# Exploring a minibinder for an ATP-dependent DNA helicase

The target is an ATP-dependent DNA helicase, or possibly one domain of it.

Target sequence: MAAFKTFLVETMIDNFMAKISSCQTIDGLEELEKYYDKRVKEVELKSSDDIAIRDALAGKRSEFEGDDEEQEEEF

Starting binder: SLAAVLAQVAYILRYGLRLMGEPSATIAELREFWRDTRVVVEFVIEINADGPDGPRLRREGYQLLREAERAVNAELARRQ

The predicted pose of the binder on its target:
């Protein structure tokens, strides 16, 4: 029983982390953030898992903002 | 890929259906586990539906979910 809940949570996290990692645009990242906020209340995540996902989102956002310096928007 | 995501959906559903056969779980626990299963399947479908195969992924993924839910409901009724 606990193993199945753990499997479900890990599956969701793995899929979400993969999408964050493959994200190519700030607009796509914002869609992922919105989707996470919508769905996280439907699954009882541990605080540590929630923190990890939000840290991954923030880190990805920094990649888009930091790598381009203060250049204008790029596609 | 479409095939990989659908295989993952099928695996999740098969694992959840296997739990419906667990003799130690109450009916209330099984209903809760199935609800969680549905939430995660819907998540996997929707988060992967952003590519050109998105509409097909939704159609086929939700068909798998609906078929599994029919089996779950039949199993719960049999246990009554």
């Amino acid at each position: 029983m606990a193993a199945f809940k753990t499997f479900l949570v890990e599956t969701m996290i793995d899929n979400f982390m993969a999408k964050i990692s493959s994200c190519q645009t700030i607009d796509g990242l914002e869609e992922l953030e919105k989707y996470y906020d919508k769905r996280v209340k439907e699954v009882e995540l541990k605080s540590s898992d929630d923190i990890a996902i939000r840290d991954a989102l923030a880190g990805k956002r920094s990649e888009f903002e930091g790598d381009d310096e203060e250049q204008e928007e790029e596609f | 890929s479409l095939a990989a995501v659908l295989a993952q959906v099928a695996y999740i559903l098969r694992y959840g259906l296997r739990l419906m056969g667990e003799p130690s779980a109450t009916i209330a626990e099984l209903r809760e586990f199935w609800r969680d299963t549905r939430v995660v399947v819907e998540f996997v479908i929707e988060i992967n539906a952003d590519g050109p195969d998105g509409p097909r992924l939704r159609r086929e993924g939700y068909q798998l979910l609906r078929e599994a839910e029919r089996a779950v409901n039949a199993e719960l009724a049999r246990r009554q």

Every structure and outcome here is a computed prediction, not a laboratory measurement.

## Mutant 1: N48Y

Q: What does N48Y in the binder do to binding?

A: It strengthens predicted binding over the starting design. On the binder's second helix, N48 hydrogen bonds to target N15. Tyrosine keeps that bond and also rests against target N15 and K19, which may explain the gain. Nearby, binder I47 trades its contact with target L32 for one with N15. This mutant becomes the current lead.

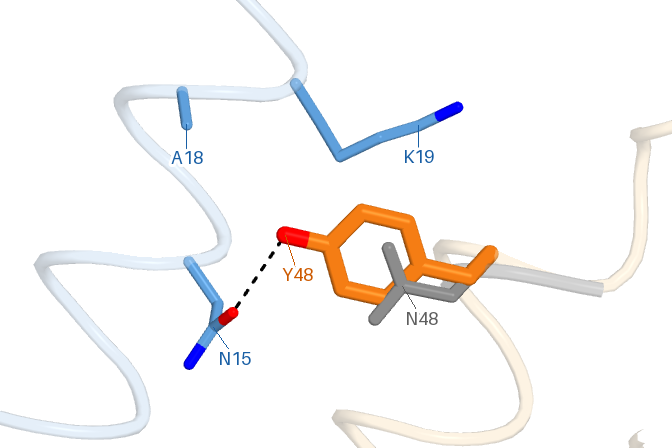
N48Y beside target N15, A18 and K19, with the old side chain in gray, the new one in orange and target residues in blue. Dashes in these pictures mark polar contacts in a single prediction; some don't hold up in repeat predictions, and the text doesn't count them.

## Mutant 2: Q8Y/L19I/I47L

Q: Does binding get better or worse with Q8Y/L19I/I47L?

A: Much worse, the prediction says. On the first helix, Y8 keeps the hydrogen bond to target N15 and reaches T11, while I19 touches target M1 as well as F4. On the second, L47 loses isoleucine's contact with target Y35 and its backbone hydrogen bond to K19. Those losses may matter, but the three effects cannot be separated. The current lead stays.

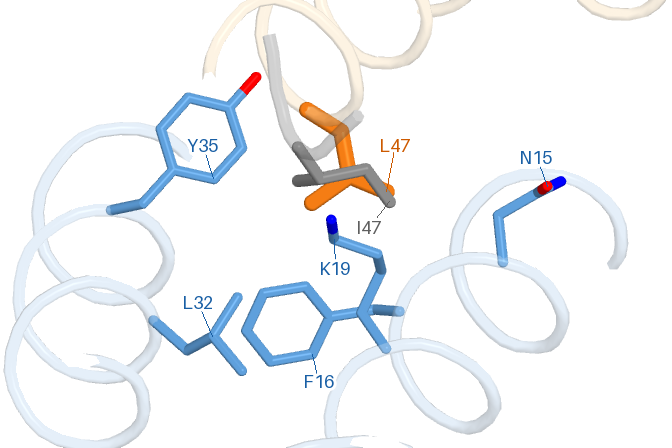
I47L with target N15, F16, K19, L32 and Y35.

## Mutant 3: Y11E/D36F/F43Y

Q: Which direction does binding move with Y11E/D36F/F43Y?

A: Sharply downward, as modelled. In the current lead, Y11 lies against target F7, D36 forms a salt bridge with target K5, and F43 sits among target M12, F16, Y35 and R39. Adding a charge or a hydroxyl near greasy surfaces could be costly, but the mutant cannot be placed reliably on the target, so its contacts are unknown. It is dropped.

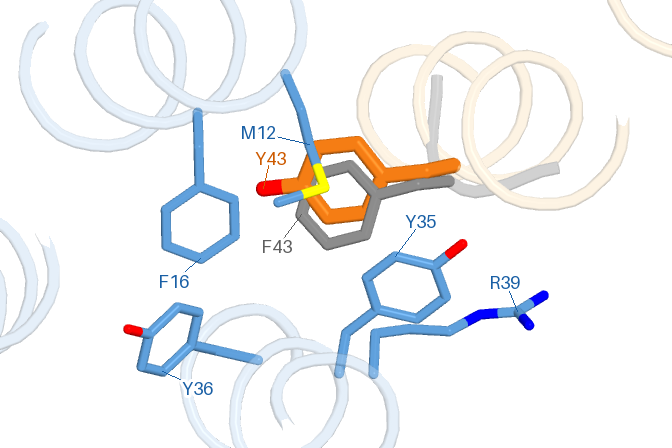
F43Y with target M12, F16, Y35, Y36 and R39.

## Mutant 4: F33M/E42D/I47P

Q: What does F33M/E42D/I47P do to binding?

A: It greatly weakens predicted binding and is set aside. All three sites are on the second helix, where F33 touches target M1, E42 pairs with target R39, and I47 meets target N15, F16, K19 and Y35. Proline tends to disrupt helices, making it a plausible culprit, though no trustworthy arrangement of the complex emerges to support that.

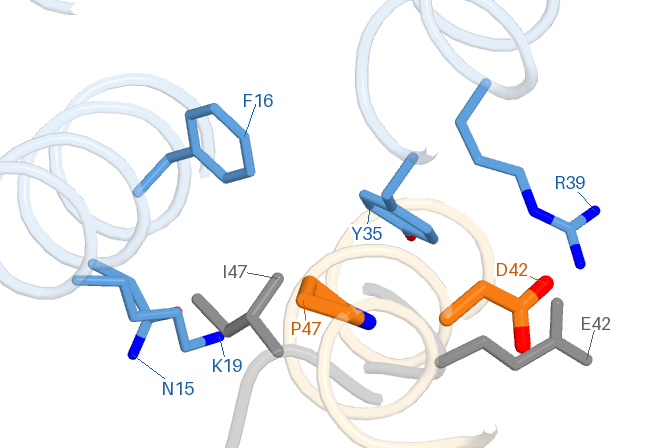
I47P and E42D with target N15, F16, K19, Y35 and R39.

## Mutant 5: L19R

Q: Is binding better or worse with L19R?

A: Worse, by prediction, so the current lead stands. Both leucine and arginine reach from the first helix to target F4, so the contacts alone don't explain the drop. A charged side chain may simply be a poorer neighbor for that nonpolar ring.

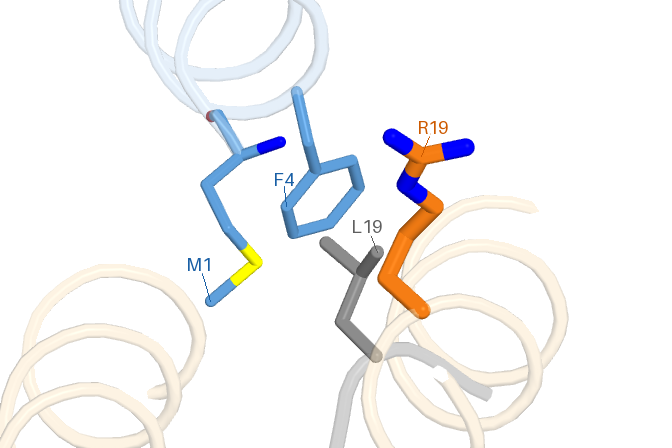
L19R with target M1 and F4.

## Mutant 6: L19V/F43I/Y48N

Q: Which way does binding move with L19V/F43I/Y48N?

A: Upward, as computed. V19 touches target M1 as well as F4, and I43 keeps phenylalanine's partners, target M12, F16, Y35 and R39. Restoring N48 gives up tyrosine's packing but retains the hydrogen bond to target N15. The smaller branched side chains may fit better, although this mutant alone cannot assign credit. All three substitutions enter the current lead.

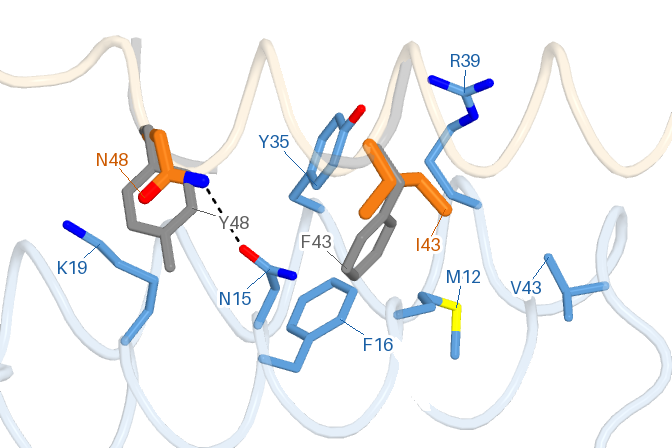
F43I and Y48N with target M12, N15, F16, K19, Y35, R39 and V43.

## Mutant 7: L30I

Q: What does L30I do to binding?

A: It strengthens modelled binding and is carried forward. L30, on the second helix, only grazes target M1, and isoleucine makes no lasting contact with the target. Binder T37 also loses touch with target F4. These contacts don't account for the gain; a shift in the binder's own packing is one possibility.

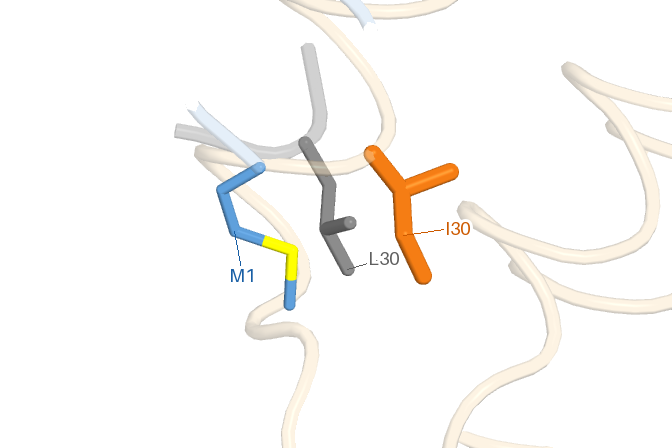
L30I with target M1.

## Mutant 8: Y15H/A25V/V44I

Q: Does binding improve or worsen with Y15H/A25V/V44I?

A: Most likely neither, going by the prediction. Histidine preserves tyrosine's contacts from the first helix to target F4 and F7, and I44 meets target N15 just as valine does. Loop position 25 has no stable target partner either way. The current lead is kept.

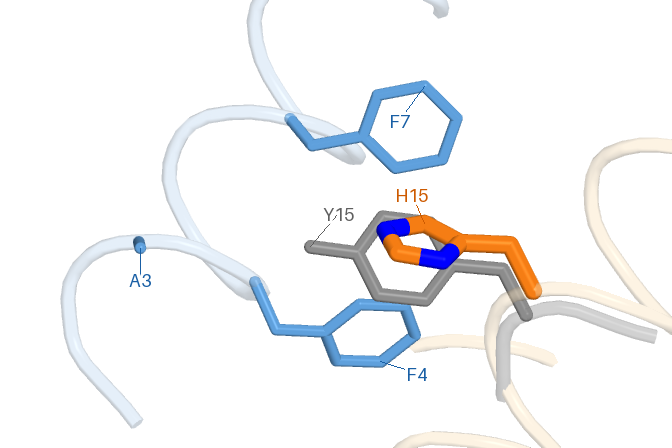
Y15H with target A3, F4 and F7.

## Mutant 9: I43F

Q: Which direction does binding move with I43F?

A: Steeply downward in the prediction. Phenylalanine meets the same target residues, M12, F16, Y35 and R39, but binder I47, one turn along the helix, loses target N15. The larger ring may keep the helix from settling closely. This single reversal suggests that F43I contributes to the gain in mutant 6, and isoleucine stays.

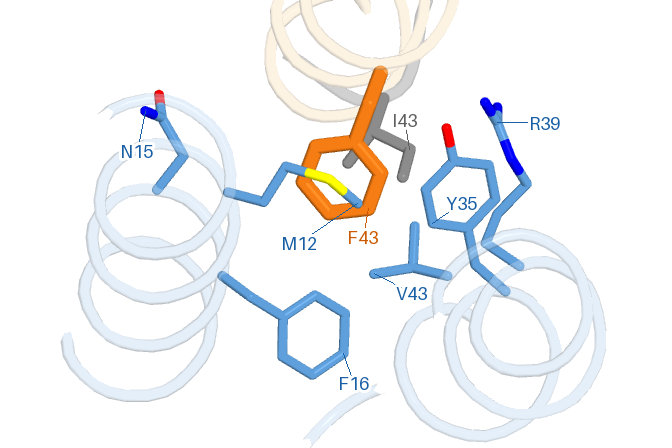
I43F with target M12, N15, F16, Y35, R39 and V43.

## Mutant 10: Y15L/G16F/V40I

Q: What does Y15L/G16F/V40I do to binding?

A: It weakens computed binding. L15 still meets target F4 and F7, F16 leans on the target F4 that glycine only skims, and I40 adds target V43 to L8 and M12. Other binder residues gain contacts too, but I12 loses target T11 and F33 loses target F4. The bulk added at 16 and 40 may disturb the fit, though no substitution is isolated. None is kept.

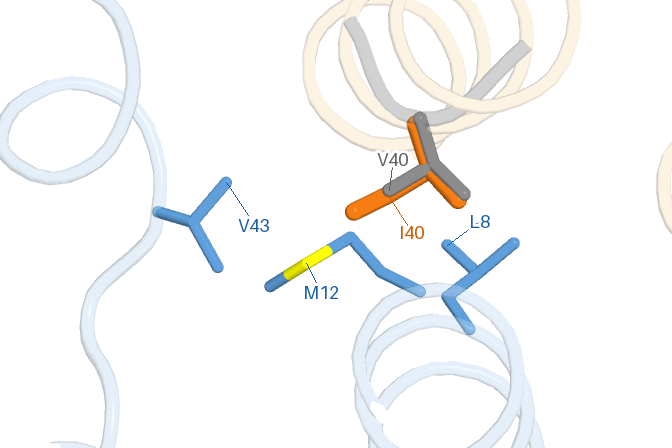
V40I with target L8, M12 and V43.

## Mutant 11: E42D/I43F/E46I

Q: Does binding get better or worse with E42D/I43F/E46I?

A: Far worse, as predicted, and the current lead stays. D42 keeps the salt bridge to target R39, and I46 still touches target Y35. However, F43 lacks isoleucine's contact with target R39, and binder I47 again loses target N15. Since I43F alone causes a large drop, the other two substitutions are hard to judge.

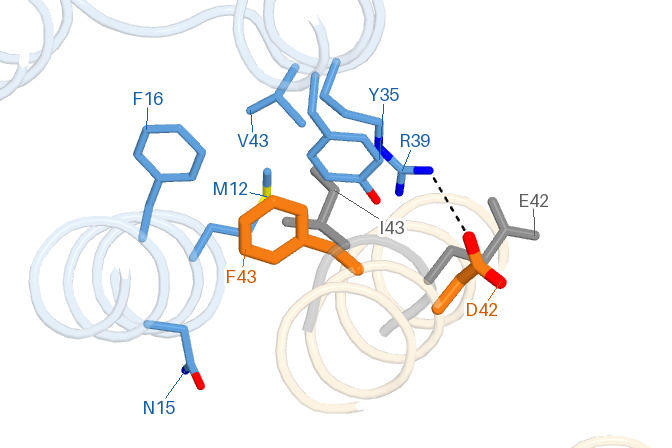
I43F and E42D with target M12, N15, F16, Y35, R39 and V43.

## Mutant 12: V44H

Q: Which way does binding move with V44H?

A: Downward, as modelled. On the second helix, valine rests against target N15. Histidine also reaches target T11, while binder I12 loses its contact there. The polar ring may be displacing more useful packing, so valine remains in the current lead.

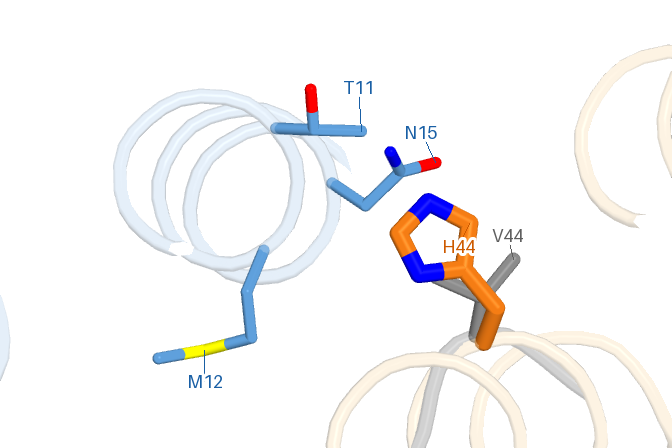
V44H with target T11, M12 and N15.

## Mutant 13: V40M

Q: What does V40M do to binding?

A: It weakens predicted binding and is not kept. Midway along the second helix, V40 fits against target L8 and M12. Methionine extends to target V9 and V43 as well, but binder F33 loses target F4 and binder V39 loses target E42. The longer chain may crowd a site that valine already fills.

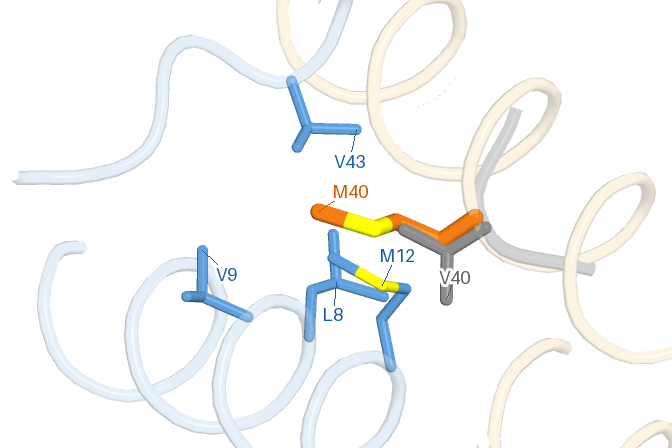
V40M with target L8, V9, M12 and V43.

## Mutant 14: D36L

Q: Is binding better or worse with D36L?

A: Better, according to the prediction. This second-helix position exchanges a salt bridge with target K5 for packing against target K5, L8 and V43. Binder R35 also gains a hydrogen bond to the backbone of target E42. Covering nonpolar surface here may be worth more than the charge pair. L36 joins the current lead.

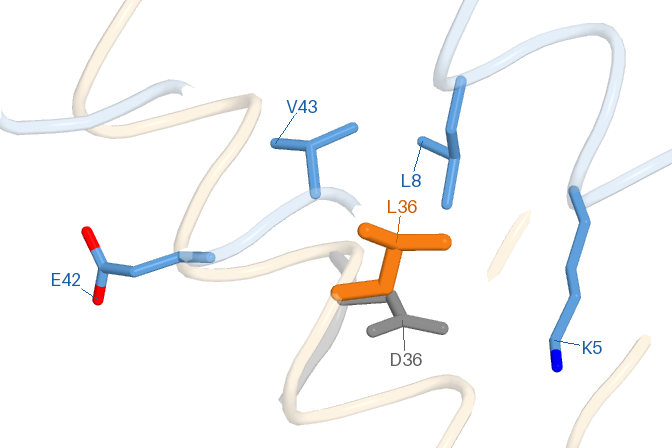
D36L with target K5, L8, E42 and V43.

## Mutant 15: V44L

Q: Which direction does binding move with V44L?

A: Nowhere much; predicted binding stays flat. Leucine keeps valine's contact with target N15. Binder N48 loses its hydrogen bond to that residue, perhaps offset by a salt bridge from binder E32 to target K5 and a backbone hydrogen bond between binder I47 and target K19. The current lead is unchanged.

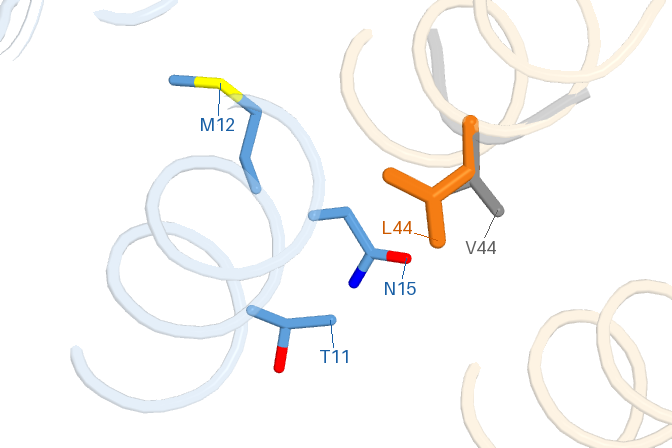
V44L with target T11, M12 and N15.

## Mutant 16: V39W

Q: What does V39W do to binding?

A: Nothing notable; computed binding holds steady. From the second helix, valine touches only target E42. Tryptophan spreads across target M12, R39, E42 and V43, hydrogen bonding to E42 and the backbone of R39. The cost of accommodating the large ring may cancel these additions. Valine stays.

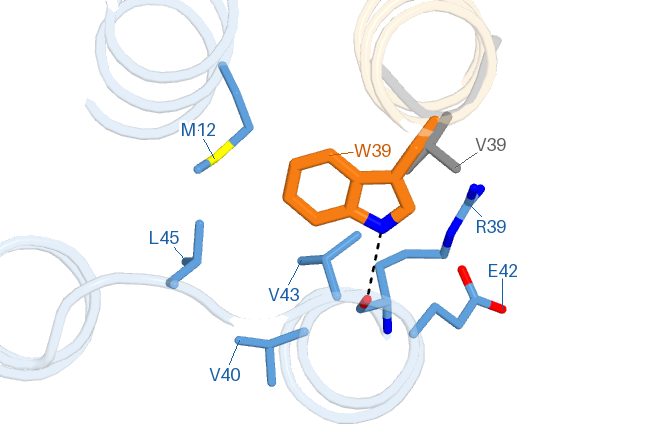
V39W with target M12, R39, V40, E42, V43 and L45.

## Mutant 17: F33S

Q: Does binding improve or worsen with F33S?

A: Most likely neither, as modelled. On the second helix, F33 covers target M1, F4 and K5, which serine merely brushes. Binder E29 picks up target M1, while binder E32 comes near the similarly charged target E44. The ring appears dispensable, but the substitution is not adopted.

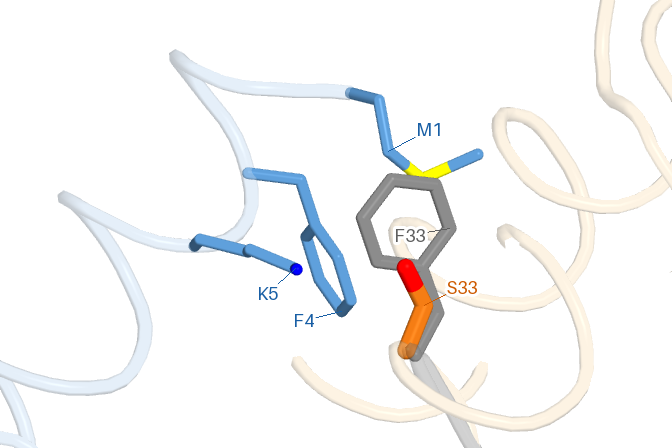
F33S with target M1, F4 and K5.

## What this target wants from a binder

The best design overall is mutant 14, which differs from the start by L19V/L30I/D36L/F43I. It has a confidently modelled interface and is predicted to bind far better than the starting design.

Final binder: SLAAVLAQVAYILRYGLRVMGEPSATIAEIREFWRLTRVVVEIVIEINADGPDGPRLRREGYQLLREAERAVNAELARRQ

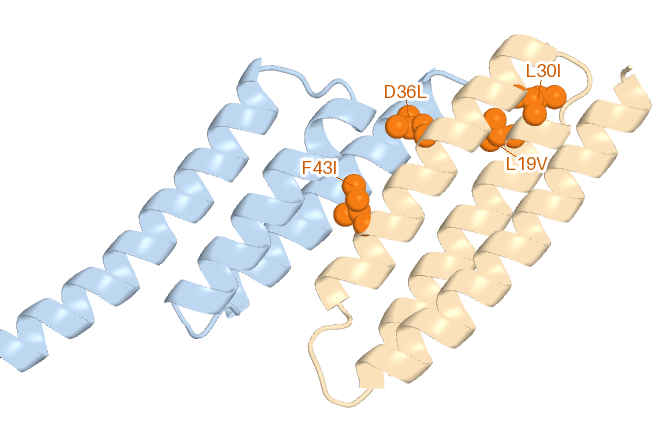
The final complex, with the target in pale blue, the binder in pale orange and the side chains that differ from the start as orange spheres.

The predictions favor branched, nonpolar side chains of modest size along the binder's second helix. That means leucine at 36 against target K5, L8 and V43, valine at 40 against target L8 and M12, and especially isoleucine at 43 among target M12, F16, Y35 and R39. Binder I47 extends this strip and looks worth keeping, though it is only replaced alongside other substitutions. Isoleucine is also favored at 30, for reasons the contacts don't show.

On the first helix, binder Y11, I12, Y15 and V19 cover the patch around target F4 and F7. Polar links complete the interface: binder Q8 and N48 to target N15, binder E42 to target R39, binder D50 to target K19, and binder R35 to the backbone of target E42.

The predictions tolerate serine at binder position 33, tryptophan at 39 and leucine at 44, and they favor tyrosine at 48 in the starting design. They disfavor phenylalanine at 43, methionine at 40, histidine at 44, arginine at 19 and probably proline at 47. On this target, a close fit appears to matter more than reaching additional residues.